Engineer: The binder covers a helical, lysine-rich surface on a DUF465 domain-containing protein from Desulfovibrionales.

The target sequence is: MEQYEKDLIVRYSEEDEELKKLLENHQMYEKQLERFENKHFLTPSEEREVREIKKKKLAGKTRMHAILDNYKAKEGK

The starting design, a 74-residue minibinder, is: GPANDANAPKTPAEIRKARRKIASYLSRLRAGRYDRDLLDEIDVFLDATAGSPPLAGLLRVLSRLFRRVKRARQ

Predicted structure:
């Protein structure tokens, strides 16, 4: 995701409740993943948990891009 | 494993799409054009496509480069 897209998402999130929730969830998933980053070894259960969190984060990012594309279309682009 | 086989691409169209996606990942990794989101995407992709015979060679190349990039971030 390009930096200018991240900036647009933050601005539109002030007026769009779905976008705001998606952005908050994205930040929450990144925090959840941080606790696994310092580990040299993950159990099978932890590996599944990490992958499920990554899937949710990526799904939210896809939805945020779709919403952003709508805003770009409304601006006549 | 067996669960990953259930998610593997099976049709020629799905295989072509997967090959294009692998090429894109390789290009971005080799150029250093990646962030955490891309690395998470590649991680999920490798898990979903593990054990796909028509993709095996490309997946080995991608997996090797991905692990090298992950190690360098430590």
């Amino acid at each position: 995701m390009e930096q200018y897209e991240k900036d647009l998402i933050v601005r539109y999130s002030e007026e769009d409740e779905e976008l705001k929730k998606l952005l908050e969830n994205h930040q929450m998933y990144e925090k959840q993943l941080e606790r696994f980053e310092n580990k040299h070894f993950l159990t099978p259960s932890e590996e599944r948990e990490v992958r499920e969190i990554k899937k949710k984060k990526l799904a939210g990012k896809t939805r945020m891009h779709a919403i952003l594309d709508n805003y770009k279309a409304k601006e006549g682009k | 494993g067996p669960a990953n086989d259930a998610n593997a691409p099976k049709t020629p169209a799905e295989i072509r799409k997967a090959r294009r996606k692998i090429a894109s990942y390789l290009s971005r990794l080799r150029a250093g054009r990646y962030d955490r989101d891309l690395l998470d995407e590649i991680d999920v992709f490798l898990d979903a496509t593990a054990g796909s015979p028509p993709l095996a060679g490309l997946l080995r190349v991608l997996s090797r480069l991905f692990r090298r990039v992950k190690r360098a971030r430590q």

How do the two meet?

Analyst: Nothing here is measured; the structures and the effects on binding are all computed. The binder's second helix lies along the target, with Asp37, Asp40, Asp43 and Asp47 forming salt bridges to a patch made of target Arg51, Lys54, Lys57 and Lys61. Binder Glu41 and Val44 rest against target Leu58, and binder Arg36 pairs with target Glu37.

Engineer: Is the Arg36→His variant predicted to bind worse than the starting design?

Analyst: Yes, it is predicted to be worse. Arginine's salt bridge to target Glu37 gives way to a hydrogen bond with target Glu30. Histidine is shorter and mostly neutral, so that may be an incomplete replacement in this design. The starting design remains the running best.

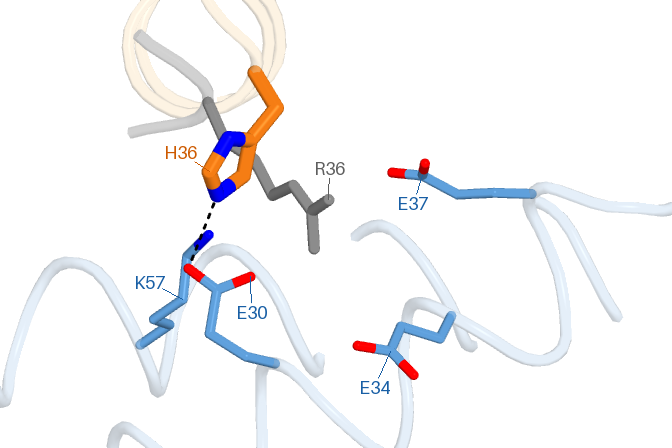
Arg36→His near target Glu30, Glu34, Glu37 and Lys57, with the old side chain gray, the new one orange and target residues blue. Dashes in these pictures mark polar contacts in a single prediction; some don't hold up in repeat predictions, and the text doesn't count them.

Engineer: Could Asp40→Tyr weaken the interaction?

Analyst: Yes, the predicted loss is large. Asp40 forms salt bridges with target Lys54 and Lys57, whereas the tyrosine variant cannot be placed reliably. A bulky, neutral ring probably makes a poor partner for those positive charges.

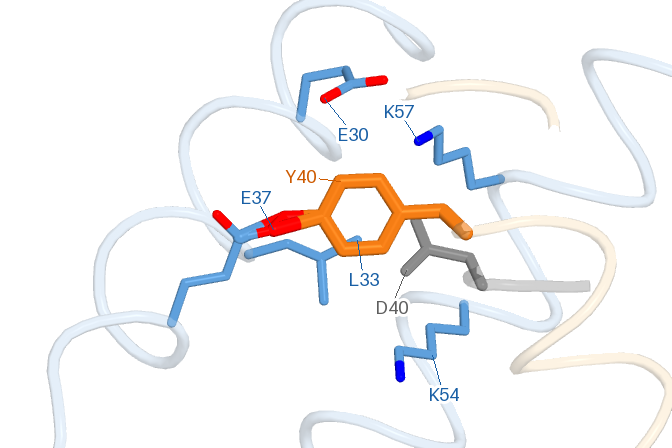
Asp40→Tyr with target Leu33, Lys54 and Lys57 among its neighbors.

Engineer: Is the Val44→Gln variant expected to bind more tightly than the running best?

Analyst: No, predicted binding is far weaker. Valine nestles against target Lys54, Lys55 and Leu58, and with glutamine no dependable arrangement emerges. The leucine and the lysines' hydrocarbon stems likely suit a compact, nonpolar side chain better than a longer, polar one.

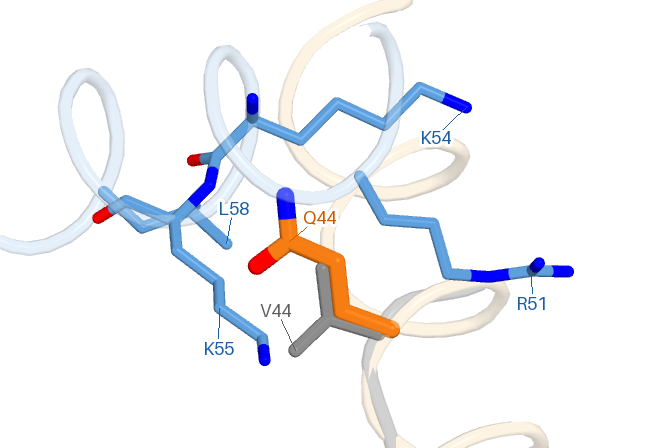
Val44→Gln laid onto the earlier design's pose, beside target Arg51, Lys54, Lys55 and Leu58.

Engineer: Does Asp40→Glu represent an improvement?

Analyst: No, it is a large predicted regression. Glutamate keeps the charge that pairs with target Lys54 and Lys57, yet the binder's placement becomes uncertain. Its extra methylene may put the carboxylate in the wrong spot, suggesting that reach matters as well as charge.

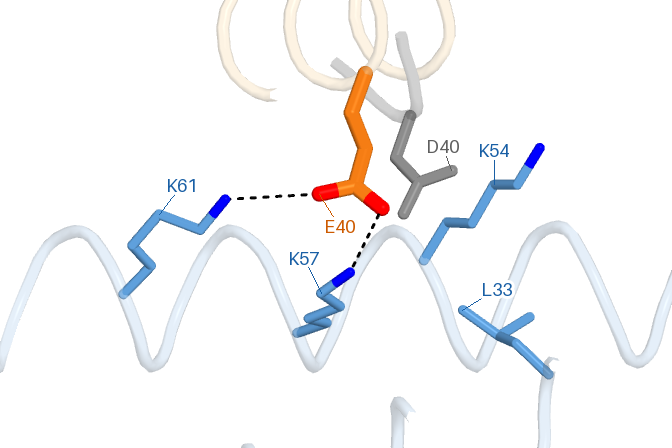
Asp40→Glu among target Leu33, Lys54, Lys57 and Lys61.

Engineer: Is the variant with both Asp37→Asn and Asp40→Asn worse than the running best?

Analyst: Yes, its computed binding is far worse. Between them, the aspartates bridge to target Lys54, Lys57 and Lys61, while the amides yield no trustworthy pose. Asparagine is similar in size but neutral, so lost charge is a plausible cause, though neither edit can be blamed alone.

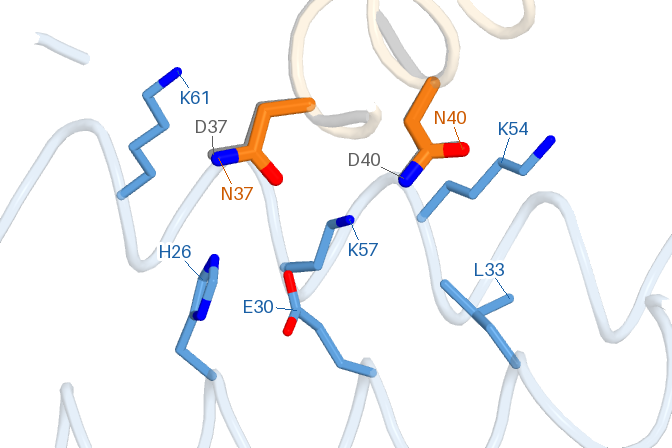
Asp37→Asn and Asp40→Asn laid onto the earlier design's pose, near target Glu30, Lys54, Lys57 and Lys61.

Engineer: Could Leu59→Ala weaken the interaction?

Analyst: Unlikely; it is predicted to strengthen it, and this variant becomes the running best. Position 59, in the binder's third helix, has no steady target contact with either side chain. Elsewhere, binder Arg36 now leans against target Glu37, and binder Glu41 gains a salt bridge to target Lys61. The smaller residue may let the helices settle differently.

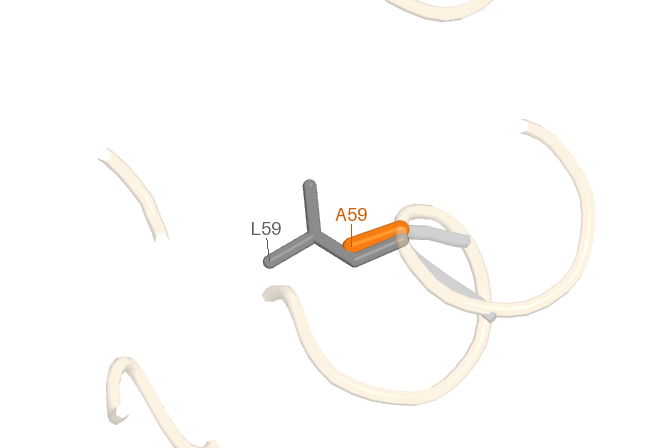
Leu59→Ala, with the old binder laid onto the new pose and no target residue close enough to draw.

Engineer: With Ala59 in place, does Asp40→Glu give tighter predicted binding?

Analyst: No, modelled binding is again far weaker. Aspartate lies against target Lys54 and Lys57 and pairs with both charges, while glutamate leaves the pose unresolved. Ala59 apparently does nothing to accommodate the longer acid.

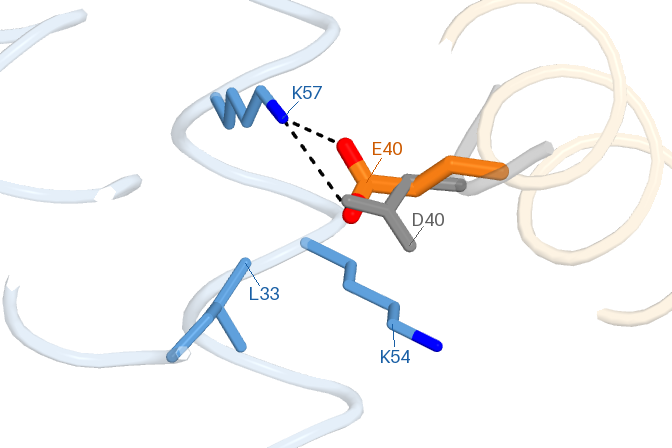
Asp40→Glu beside target Leu33, Lys54 and Lys57.

Engineer: Is Pro53→Arg an improvement?

Analyst: No, predicted binding is neither better nor worse. Neither residue at this position in the binder's third helix keeps in contact with the target, which fits the lack of effect. Proline stays.

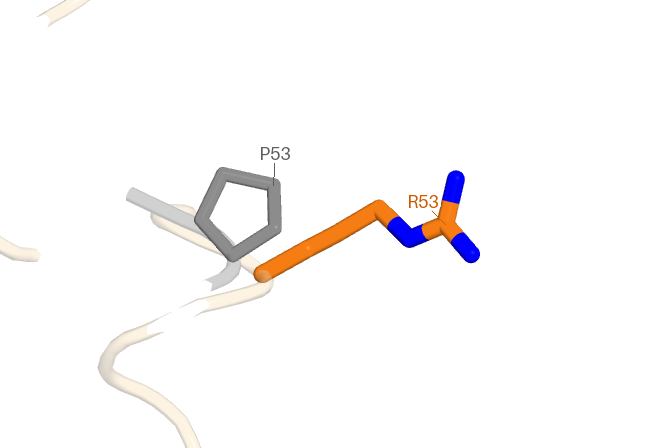
Pro53→Arg, with no target residue near enough to show.

Engineer: Is the Asp37→Ala variant worse than the running best?

Analyst: Yes, it is predicted to bind far worse. Asp37 bridges to target Lys57 and Lys61 and presses against the latter, though it also sits near the like charge of target Glu30. With alanine, the complex has no reliable geometry. The salt bridges seem to outweigh any repulsion.

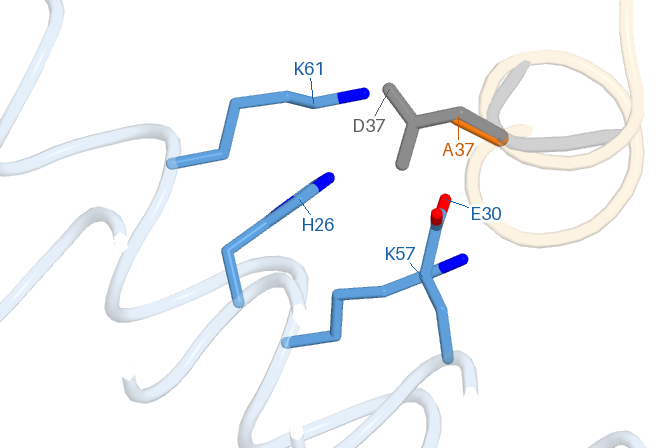
Asp37→Ala laid onto the earlier design's pose, with target His26, Glu30, Lys57 and Lys61.

Engineer: Could Glu41→Met weaken the interaction?

Analyst: Yes, it is expected to. Methionine keeps the contact with target Leu58 but cannot form glutamate's salt bridge to target Lys61. Binder Asp35 also loses its bridge to target Lys6, and binder Arg36 its packing against target Glu37. Nonpolar contact alone appears to do only part of glutamate's job.

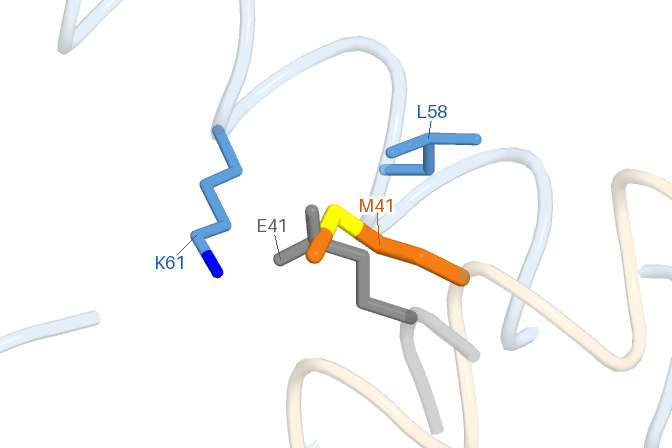
Glu41→Met next to target Leu58 and Lys61.

Engineer: Is the Arg36→Asn variant predicted to bind more tightly?

Analyst: No, computed binding is weaker. Arginine lies along target Glu37 and pairs with its charge, whereas asparagine only grazes target Glu30 and Lys57. Binder Glu41 also loses its bridge to target Lys61, and binder Asp40 ends up near the negative target Glu30. The short amide probably reaches too little to replace arginine.

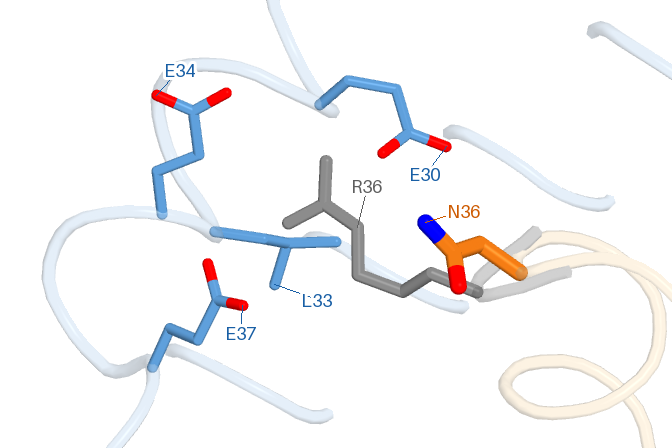
Arg36→Asn near target Glu30, Leu33, Glu34 and Glu37.

Engineer: Do Asp37→Leu and Lys70→Arg together bring an improvement?

Analyst: No, they bring a large predicted regression. Leucine cannot make aspartate's bridges to target Lys57 and Lys61. Binder Lys70, in the third helix, sits near the positive target Lys54, and arginine retains that like charge. The new pose is uncertain and the edits are not separated, but losing Asp37 would fit the alanine result.

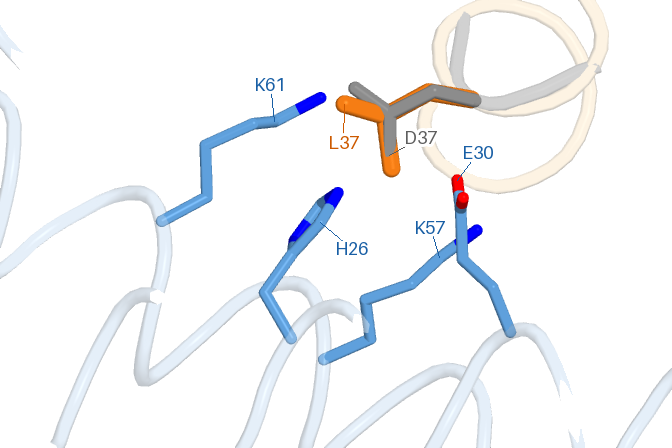
Asp37→Leu laid onto the earlier design's pose, among target His26, Glu30, Lys57 and Lys61.

Engineer: Is the variant with Glu14→Gln and Phe45→Val worse than the running best?

Analyst: No, it is predicted to bind better, and both edits are carried forward alongside Ala59. Position 14 is in the binder's first helix and position 45 in its second. Neither touches the target consistently before or after, so the contacts do not explain the gain, and neither edit can take sole credit.

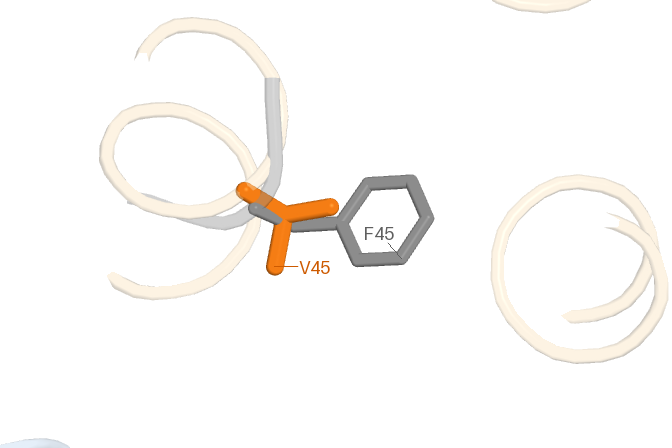
Phe45→Val, with no target residue within drawing distance.

Engineer: Could Arg28→Glu combined with Asp40→Tyr weaken the interaction?

Analyst: Yes, it is predicted to weaken it greatly. Arg28, in the binder's first helix, merely brushes target Glu2, while Asp40 engages target Lys54 and Lys57. The variant has no convincing placement. Tyrosine alone is already very costly in the starting design, so it may account for this, leaving the effect of Glu28 unknown.

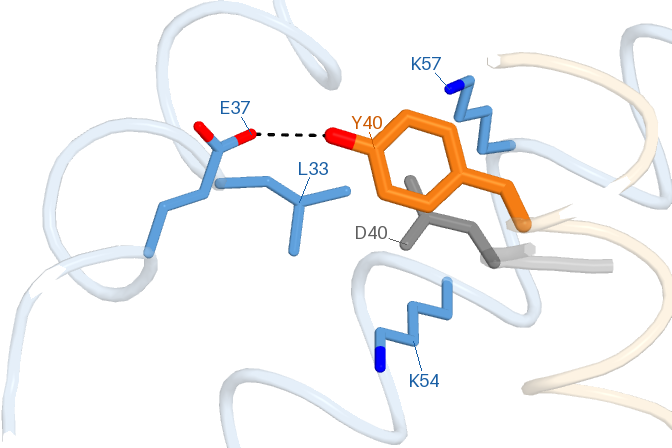
Asp40→Tyr beside target Leu33, Glu37, Lys54 and Lys57.

Engineer: Does Asp40→Leu tighten the modelled binding?

Analyst: No, it is predicted to be far weaker. The salt bridges to target Lys54 and Lys57 disappear, and the binder adopts a different pose, with leucine against target Val50 and Lys54. That nonpolar contact seems a poor exchange for the charge pairs.

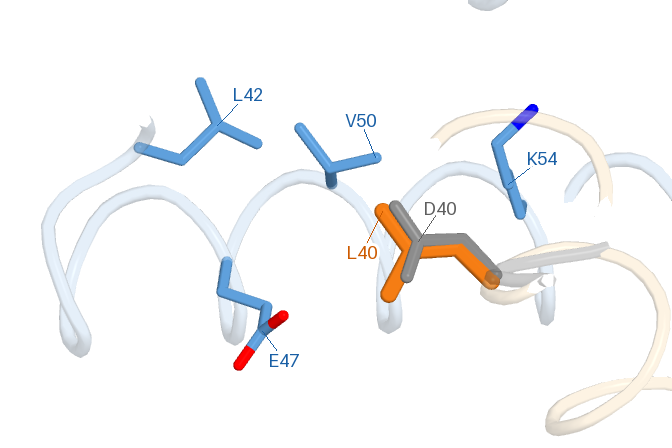
Asp40→Leu, with the old binder laid onto the new pose, near target Leu42, Glu47, Val50 and Lys54.

Engineer: On the present running best, is Arg36→His an improvement?

Analyst: No, predicted binding is about the same, and arginine stays. Histidine gives up the salt bridge and packing with target Glu37, but both hydrogen-bonds to target Glu30 and rests against it. That added packing may be why an edit that hurts the starting design is tolerated here.

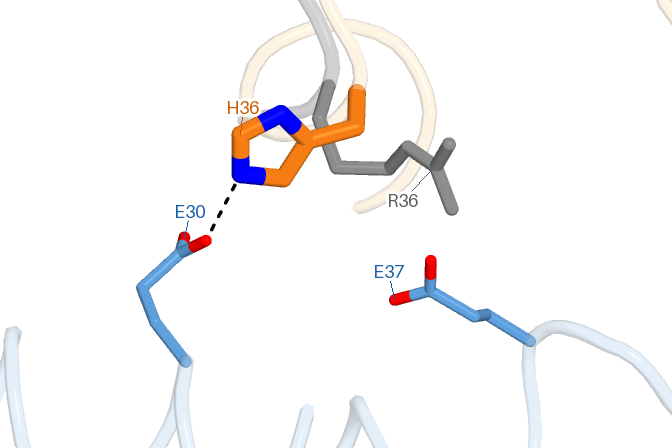
Arg36→His with target Glu30 and Glu37.

Engineer: Is the Asn7→Glu variant worse than the running best?

Analyst: No, its predicted binding is better, and the edit is kept. Position 7 lies in a binder loop and has no lasting target contact either way, but nearby binder Asp5 now settles against target Leu58. The added negative charge may draw the loop toward the positive surface.

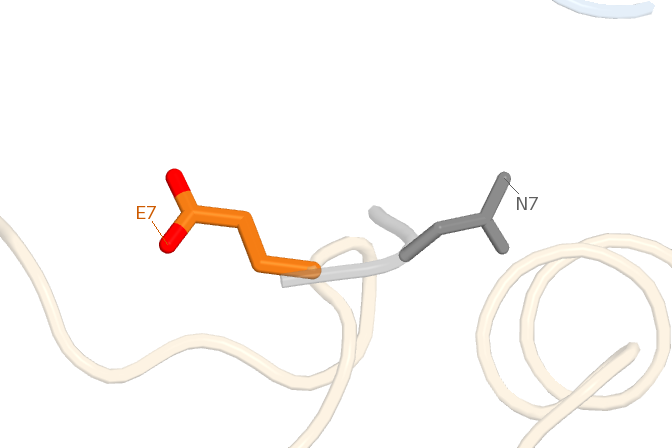
Asn7→Glu, with the old binder laid onto the new pose and no target residue close enough to appear.

Engineer: Which design is best overall?

Analyst: The one carrying Asn7→Glu, Glu14→Gln, Phe45→Val and Leu59→Ala, which is predicted to bind far better than the start and has a confidently modelled interface.

Its sequence is: GPANDAEAPKTPAQIRKARRKIASYLSRLRAGRYDRDLLDEIDVVLDATAGSPPLAGLARVLSRLFRRVKRARQ

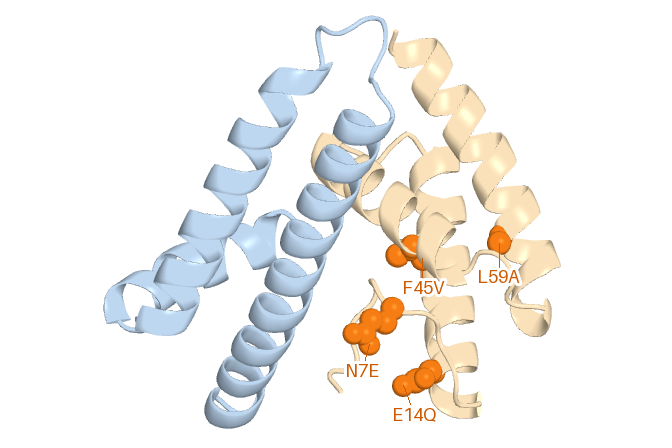
The whole final complex, with the target pale blue, the binder pale orange and side chains that differ from the start as orange spheres.

Engineer: What does this target want from a binder?

Analyst: The predictions favor an acidic helix laid along the target's lysines. At its center are binder Asp37, pairing with target Lys57 and Lys61, binder Asp40, pairing with target Lys54 and Lys57, and the compact, nonpolar Val44 against target Lys54, Lys55 and Leu58. Binder position 41 favors glutamate, which supplies both packing and charge. Position 36 favors arginine facing target Glu37, though histidine matches it in one setting.

Around these, binder Asp35 and Asp43 bridge to target Lys6 and Lys54, while binder Asp5, Ala6 and Asp47 add packing, although no variant tests those residues. The predicted gains all come from positions without steady target contact, so such sites are worth exploring. At the interface, the predictions argue against removing the charge at 37, 40 or 41, lengthening Asp40 even to glutamate, shortening Arg36 to asparagine, or replacing Val44 with a polar side chain like glutamine.